Q: The target is DNA polymerase III subunit chi from Pseudomonadota: MPRATFYVHITDPAAFACKLTRRACGQNERLLIWCGSEAEMHRLDKELWQDPPESFLPHEIWFEGHPYPQDAAAVLACGNRLPSLPEGTVVLNLTDDFWHTAQPLPQRVLEIVGNSPDELAGARERFRAYRDAGFTVEHHNMQGKAV

The starting minibinder is: MSRRLRRRLSRRRQRSVVRLARMYRRYLRYNPPEEFPEIYDAGFRNAAESMGLSPAEFEALLRDLERAER

Co-folded model of the target and the binder:
């Protein structure tokens, strides 16, 4: 039964993405971070090596056409088409793409929503799409919290 | 990889720890011990623990990788 979890009112999405990645990997979940651009992908790759600097979190950038990394706790990628993922993969969606259309479906999709009107509108569209596709959908209001 | 470590791990796990150790060497490029000596010891211990290796096993693995990639 796939799930979609929305974290709303996030003021620092990049920092929050790193926190979610560390939590998911600490729970032995296989994570794909689906980035909106190569620039975002490379920035998060660097941040995951350095924040916190004493933490070693195995992660790897994946490029379409190469074998999917099997040993990394987190995989970073970007692209114009949703990739096929190993069964049980959790997706951290940093894009406007609709993961309910993926084949196979991810076990869970994590959505980070900032405060801009465009982000909120896009998140509402994805929320409705997940719900209508039969996902269990939940949200967490992060307003006033330290990420 | 040492004979003791090879006996302890399946072939699939042996390949996995080698790939993880290569990722650790990449991590060191971002956190070089010369510039960040105060965090090096913690980073090493955390990496070894995450791979299920003792410090001695991890040191030996890293030395083996350096030899193989020279």
């Amino acid at each position: 039964m796939p799930r979609a979890t929305f974290y709303v009112h996030i003021t620092d999405p990049a920092a929050f993405a790193c926190k979610l990645t560390r939590r998911a990997c600490g729970q032995n979940e296989r994570l794909l971070i689906w980035c909106g651009s190569e620039a975002e992908m490379h920035r998060l790759d660097k941040e995951l090596w350095q924040d916190p600097p004493e933490s070693f979190l195995p992660h790897e950038i994946w490029f379409e056409g190469h074998p999917y990394p099997q040993d990394a706790a987190a995989v970073l990628a970007c692209g114009n088409r949703l990739p096929s993922l190993p069964e049980g993969t959790v997706v951290l969606n940093l894009t406007d793409d609709f993961w309910h259309t993926a084949q196979p479906l991810p076990q869970r999709v994590l959505e980070i929503v900032g405060n801009s009107p465009d982000e909120l509108a896009g998140a509402r569209e994805r929320f409705r799409a997940y719900r209508d596709a039969g996902f269990t959908v939940e949200h967490h209001n992060m307003q006033g919290k330290a990420v | 990889m040492s004979r003791r470590l090879r006996r302890r791990l399946s072939r699939r796990r042996q390949r996995s720890v080698v790939r993880l150790a290569r990722m650790y060497r990449r991590y060191l490029r971002y956190n070089p011990p010369e510039e960040f000596p105060e965090i090096y010891d913690a980073g090493f211990r955390n990496a070894a623990e995450s791979m299920g290796l003792s410090p001695a096993e991890f040191e030996a693995l890293l030395r083996d990788l350096e030899r193989a990639e020279r």

A: All structures and outcomes here are model predictions, with no experimental test behind them.

Q: The first variant makes Y27F and Y30L in binder helix 2. Tyr27 lies against the target's Trp49, Pro53 and Phe56 and hydrogen-bonds to Pro53's backbone. Tyr30 touches target Lys46, Trp49 and Gln50, its backbone bonding to Gln50. What happens?

A: The calculation disfavors it, so the start remains the incumbent. Phe27 keeps the ring contacts but has no hydroxyl to bond with Pro53, while Leu30 reaches only Trp49. Either loss could be responsible.

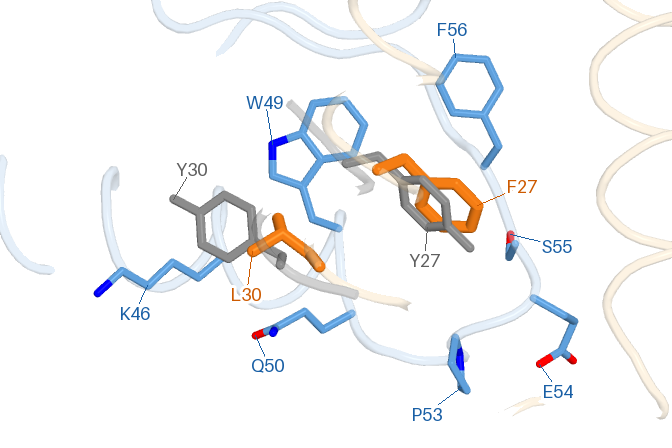
Y27F and Y30L by target Trp49, Gln50 and Pro53, with old side chains gray, new ones orange and target residues blue. These views use one predicted model apiece and draw its polar contacts as dashes; the discussion ignores those that don't recur across predictions.

Q: What about Y24M, R26F and A42K? Binder Tyr24 meets target Phe56, Arg26 meets target Trp49, and Ala42 grazes target Glu54.

A: This comes out far behind in the prediction, with no reliable placement. Losing an aromatic neighbor of Phe56 or arginine's stacking against tryptophan might explain it.

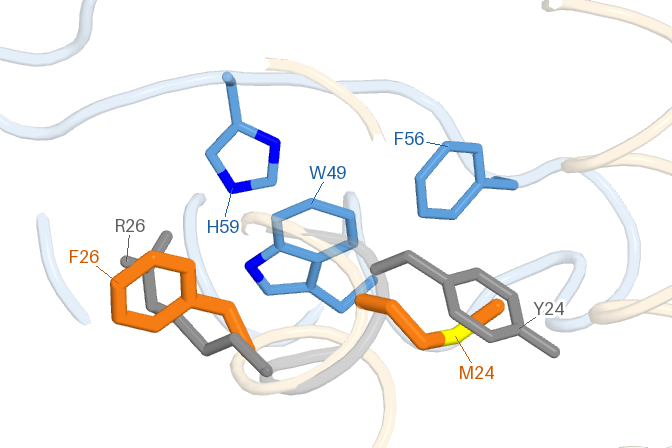
R26F and Y24M near target Trp49 and Phe56.

Q: Next come Y24F, Y30H and N46S. Binder Tyr24 borders target Phe56, Tyr30 spans target Lys46, Trp49 and Gln50, and Asn46, in helix 3, bonds to target Glu54's backbone.

A: The calculation favors this variant, which becomes the incumbent. Phe24 and His30 preserve the old contacts. Ser46 touches target Ser55 and bonds to Phe56's backbone, and binder Ala42 settles against Glu54. A shorter polar side chain may let helix 3 sit closer, though no replacement is isolated.

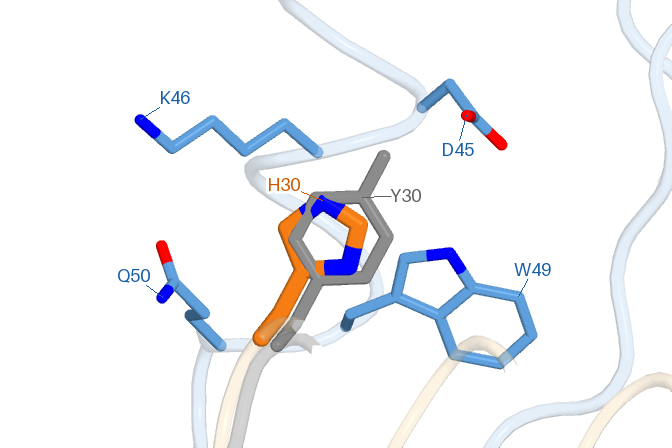
Y30H beside target Lys46, Trp49 and Gln50.

Q: And F24Y with F44H? Binder Phe24 touches target Phe56, while Phe44 has no lasting target contact.

A: By the model it is more likely to bind, and both replacements carry forward. The restored Tyr24 still meets Phe56, His44 stays off the interface, and binder Ile39 adds contact with target Glu54. These small differences don't readily explain the gain.

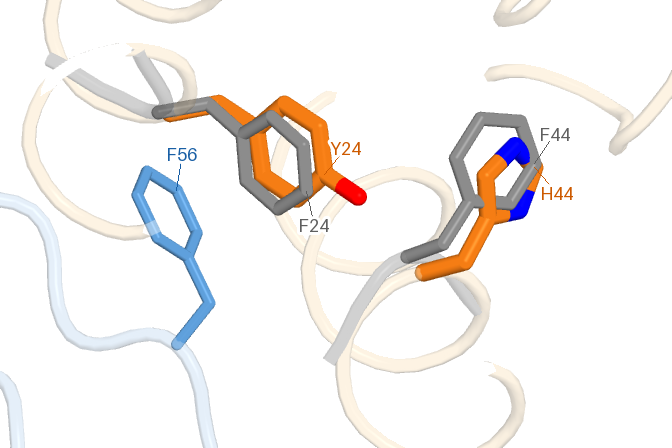
F24Y and F44H, with target Phe56.

Q: How do S16Q and Y27A fare? Binder Ser16 hydrogen-bonds to target Asp71, and Tyr27 sits among target Trp49, Pro53 and Phe56.

A: They fall far behind the incumbent in the prediction, and the complex is uncertain. Alanine removes both ring and hydroxyl, probably leaving a hollow, and glutamine may be too long for serine's bond.

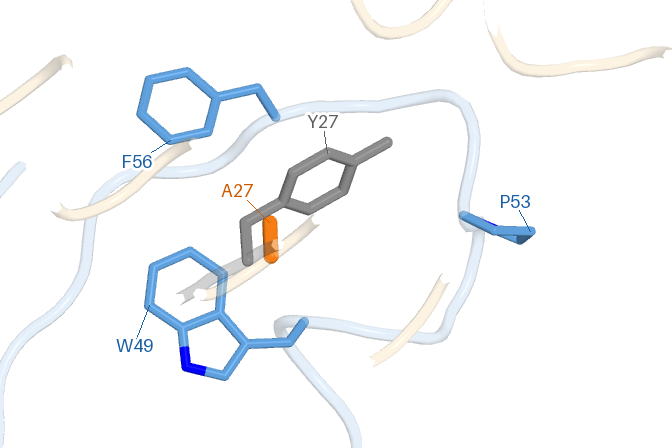
Y27A amid target Trp49, Pro53 and Phe56.

Q: Consider R19A, H30Q and A47S. Binder Arg19 forms a salt bridge with target Asp71, His30 lines target Lys46, Trp49 and Gln50, and Ala47 touches target Phe56.

A: The calculation strongly disfavors them and finds no dependable arrangement. Together they remove a charge pair, lose a ring and put a hydroxyl by a hydrophobic surface, any of which could hurt.

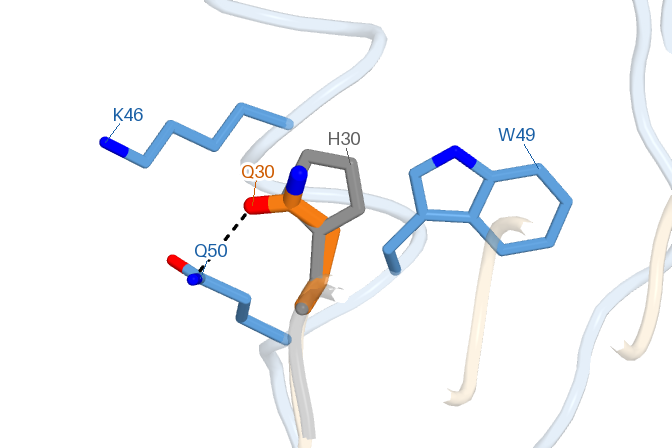
H30Q next to target Lys46, Trp49 and Gln50.

Q: What of R19L, M23Q and N31Y? Binder Arg19 pairs with target Asp71, Met23 covers target Phe56, Pro58 and Ala72, and the loop residue Asn31 bonds to target Trp49's backbone.

A: Binding is much less likely, by the model, which cannot place the binder with confidence. Leucine cannot form the salt bridge, glutamine is polar for that greasy patch, and tyrosine may not fit asparagine's place. Their shares are unknown.

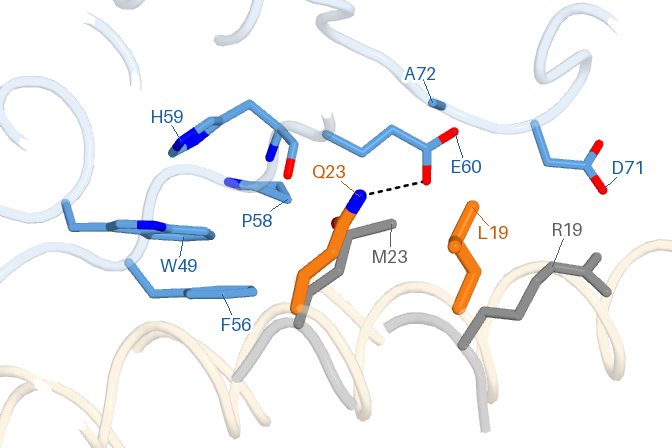
M23Q and R19L near target Phe56, Pro58 and Asp71.

Q: Then Y27I and S50R? Binder Tyr27 has its three partners, target Trp49, Pro53 and Phe56, while Ser50 just brushes target Phe56 and Pro58.

A: This variant trails far behind in the prediction, without a trustworthy structure. Isoleucine offers neither a flat ring nor a hydroxyl, and arginine may be ill suited to the nonpolar surface by position 50.

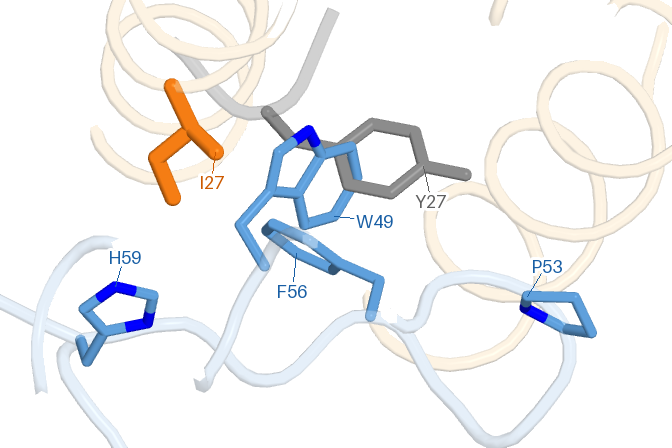
Y27I among target Trp49, Pro53 and Phe56.

Q: In binder helix 3, Ala42 rests on target Glu54 and Ala47 on target Phe56. What do A42G and A47I do?

A: They are heavily disfavored by the calculation. Gly42 loses Glu54. Ile47 still touches Phe56, but binder Ser46 and Met51 lose their hold on it, despite new contacts elsewhere. The bulkier side chain may push the helix away, and glycine may weaken the helix itself.

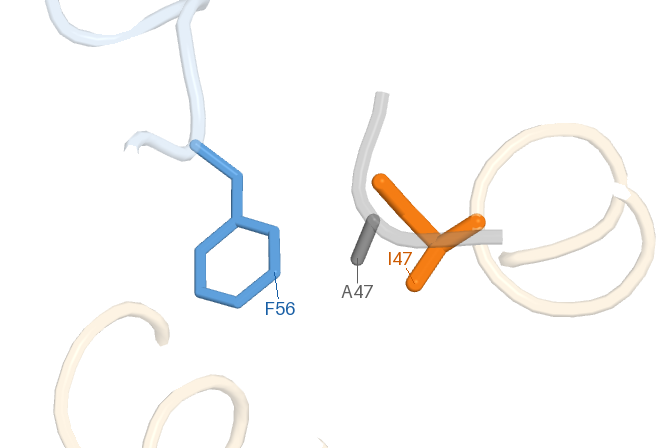
A47I against target Phe56.

Q: Take Y27F, N31H and A47F. Binder Tyr27 and Asn31 bond to the backbone at target Pro53 and Trp49 respectively, and Ala47 faces target Phe56.

A: The model makes this far less likely to bind and gives no convincing complex. Tyrosine's hydrogen bond is impossible, asparagine's is at risk, and a ring at 47 plausibly crowds Phe56.

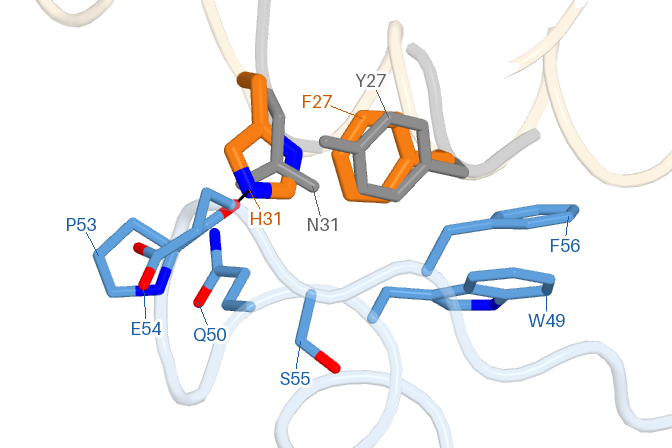
Y27F and N31H by target Trp49, Pro53 and Phe56.

Q: What about S50F and E69D? Binder Ser50 skims target Phe56 and Pro58, and Glu69, in helix 4, makes no regular target contact.

A: The pair comes out ahead in the prediction and forms the new incumbent. Phe50 lies against target Pro58 and Ala73, while Asp69 remains off the interface. The ring probably helps by covering nonpolar surface that serine leaves open, though it never appears without E69D.

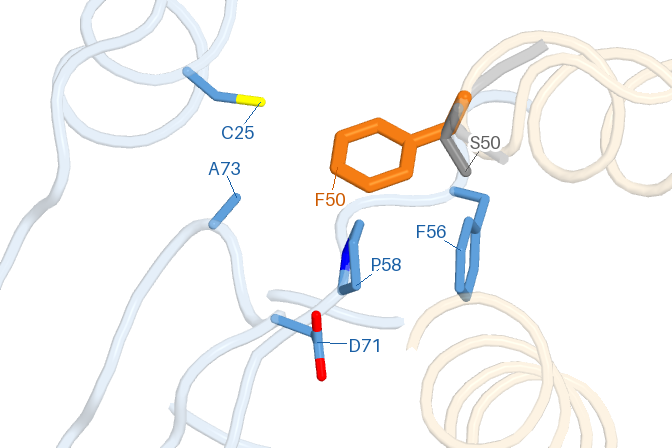
S50F near target Pro58 and Ala73.

Q: Now N31R, A42K and S46T. Binder Asn31 bonds to target Trp49's backbone, Ala42 touches target Glu54, and Ser46 meets target Ser55 and Phe56, bonding to the latter's backbone.

A: By the model, binding becomes far less likely. Arg31 bonds to the backbone at both Trp49 and Pro53, and Lys42 still touches Glu54, without a salt bridge. But Thr46 loses serine's hydrogen bond, and binder His30 loses its bond to target Gln50. Threonine's extra methyl may disturb a close fit.

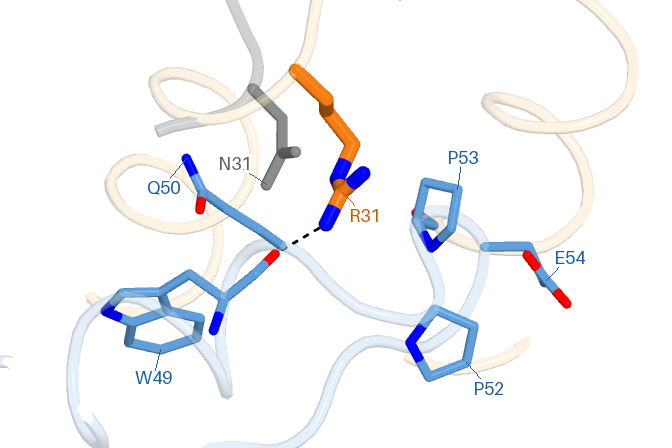
N31R beside target Trp49 and Pro53.

Q: And S16T with Y24I? Binder Ser16 bonds to target Asp71, and Tyr24 flanks target Phe56.

A: The prediction puts this far behind, leaving the binder's position unresolved. Both new side chains branch near the backbone, which helices tolerate poorly, and position 24 loses its ring. Either effect might contribute.

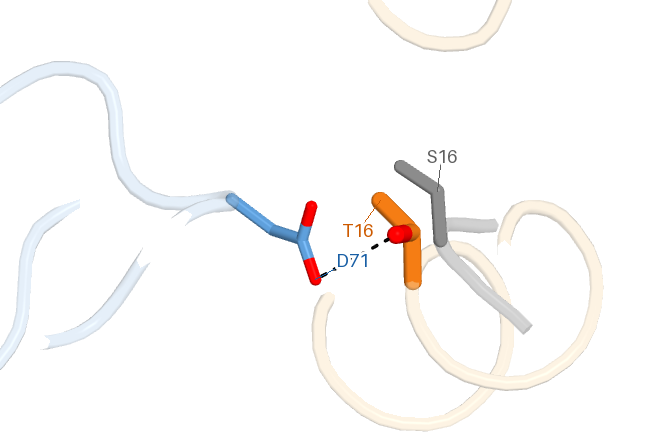
S16T near target Asp71.

Q: How about R26Y and I39H? Binder Arg26 lies along target Trp49 and bonds to target His59's backbone, while Ile39 touches target Pro53 and Glu54.

A: The variant is disfavored by the calculation. Tyr26 keeps Trp49 but loses the His59 bond, and His39 keeps both neighbors. The missing bond, or a more polar group against proline, may outweigh the contacts gained nearby.

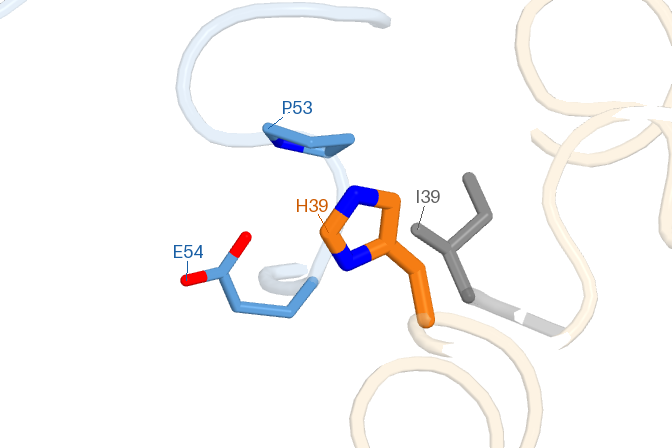
I39H by target Pro53 and Glu54.

Q: What follows from Y27Q and H30R? Binder Tyr27 contacts target Trp49, Pro53 and Phe56, and His30 contacts target Lys46, Trp49 and Gln50.

A: It lands far behind the incumbent in the prediction. Gln27 retains the bond to Pro53's backbone but no longer nestles against that residue, and Arg30 touches only Trp49. The hydrogen bond alone seems insufficient, with rings apparently fitting these positions better.

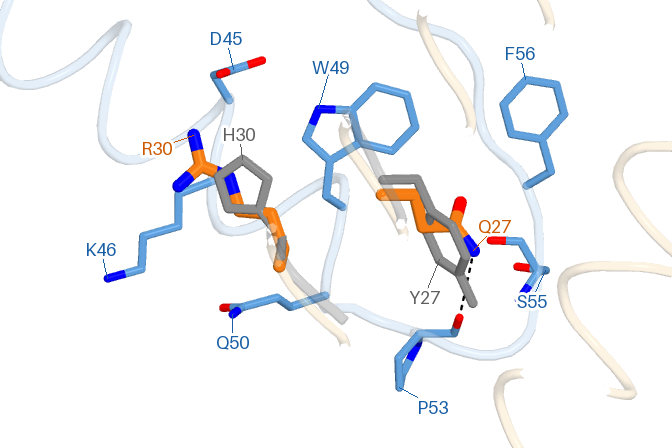
Y27Q and H30R around target Trp49, Gln50 and Pro53.

Q: And Y24F with A60E? Binder Tyr24 touches target Phe56, and Ala60, in helix 4, has no stable target contact.

A: The prediction is about level, so the incumbent stays. Phe24 keeps Phe56 and Glu60 remains off the interface, though binder Ile39 loses Glu54 and Met51 loses Phe56. The ring at 24 appears to matter more than its hydroxyl.

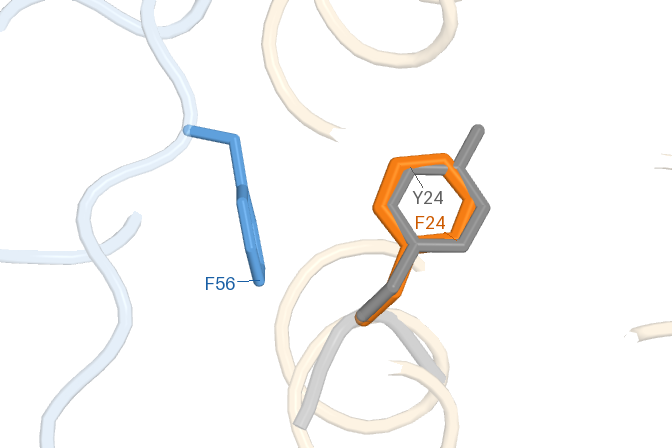
Y24F against target Phe56.

Q: Which design is best overall?

A: The one carrying Y30H, F44H, N46S, S50F and E69D. It comes out far ahead of the start in the prediction, with a confidently modelled interface: MSRRLRRRLSRRRQRSVVRLARMYRRYLRHNPPEEFPEIYDAGHRSAAEFMGLSPAEFEALLRDLERADR

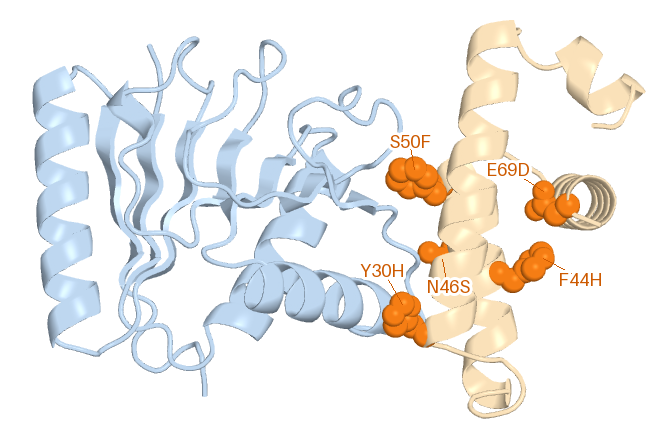
The final complex, with the target pale blue, the binder pale orange and side chains that differ from the start as orange spheres.

Q: What does this target want from a binder?

A: The predictions favor covering the target's Trp49, Pro53, Phe56 and Pro58 with nonpolar side chains while hydrogen-bonding to the nearby backbone. On binder helix 2, Tyr27 supplies both ring and hydroxyl, supported by Leu20, Met23, an aromatic at 24 and histidine at 30. Ser16 and Arg19 engage target Asp71, while Arg26 and the loop's Asn31 bond to target backbone. On helix 3, they favor small residues at 42, 46 and 47, with Ser46 bonding to Phe56's backbone, and larger hydrophobic ones at 39, 50 and 51, including Phe50.

They disfavor variants that replace Tyr27, remove the ring at 24 or 30, drop either arginine, or add bulk at 47. Because replacements always come in groups, each single-position preference remains an inference.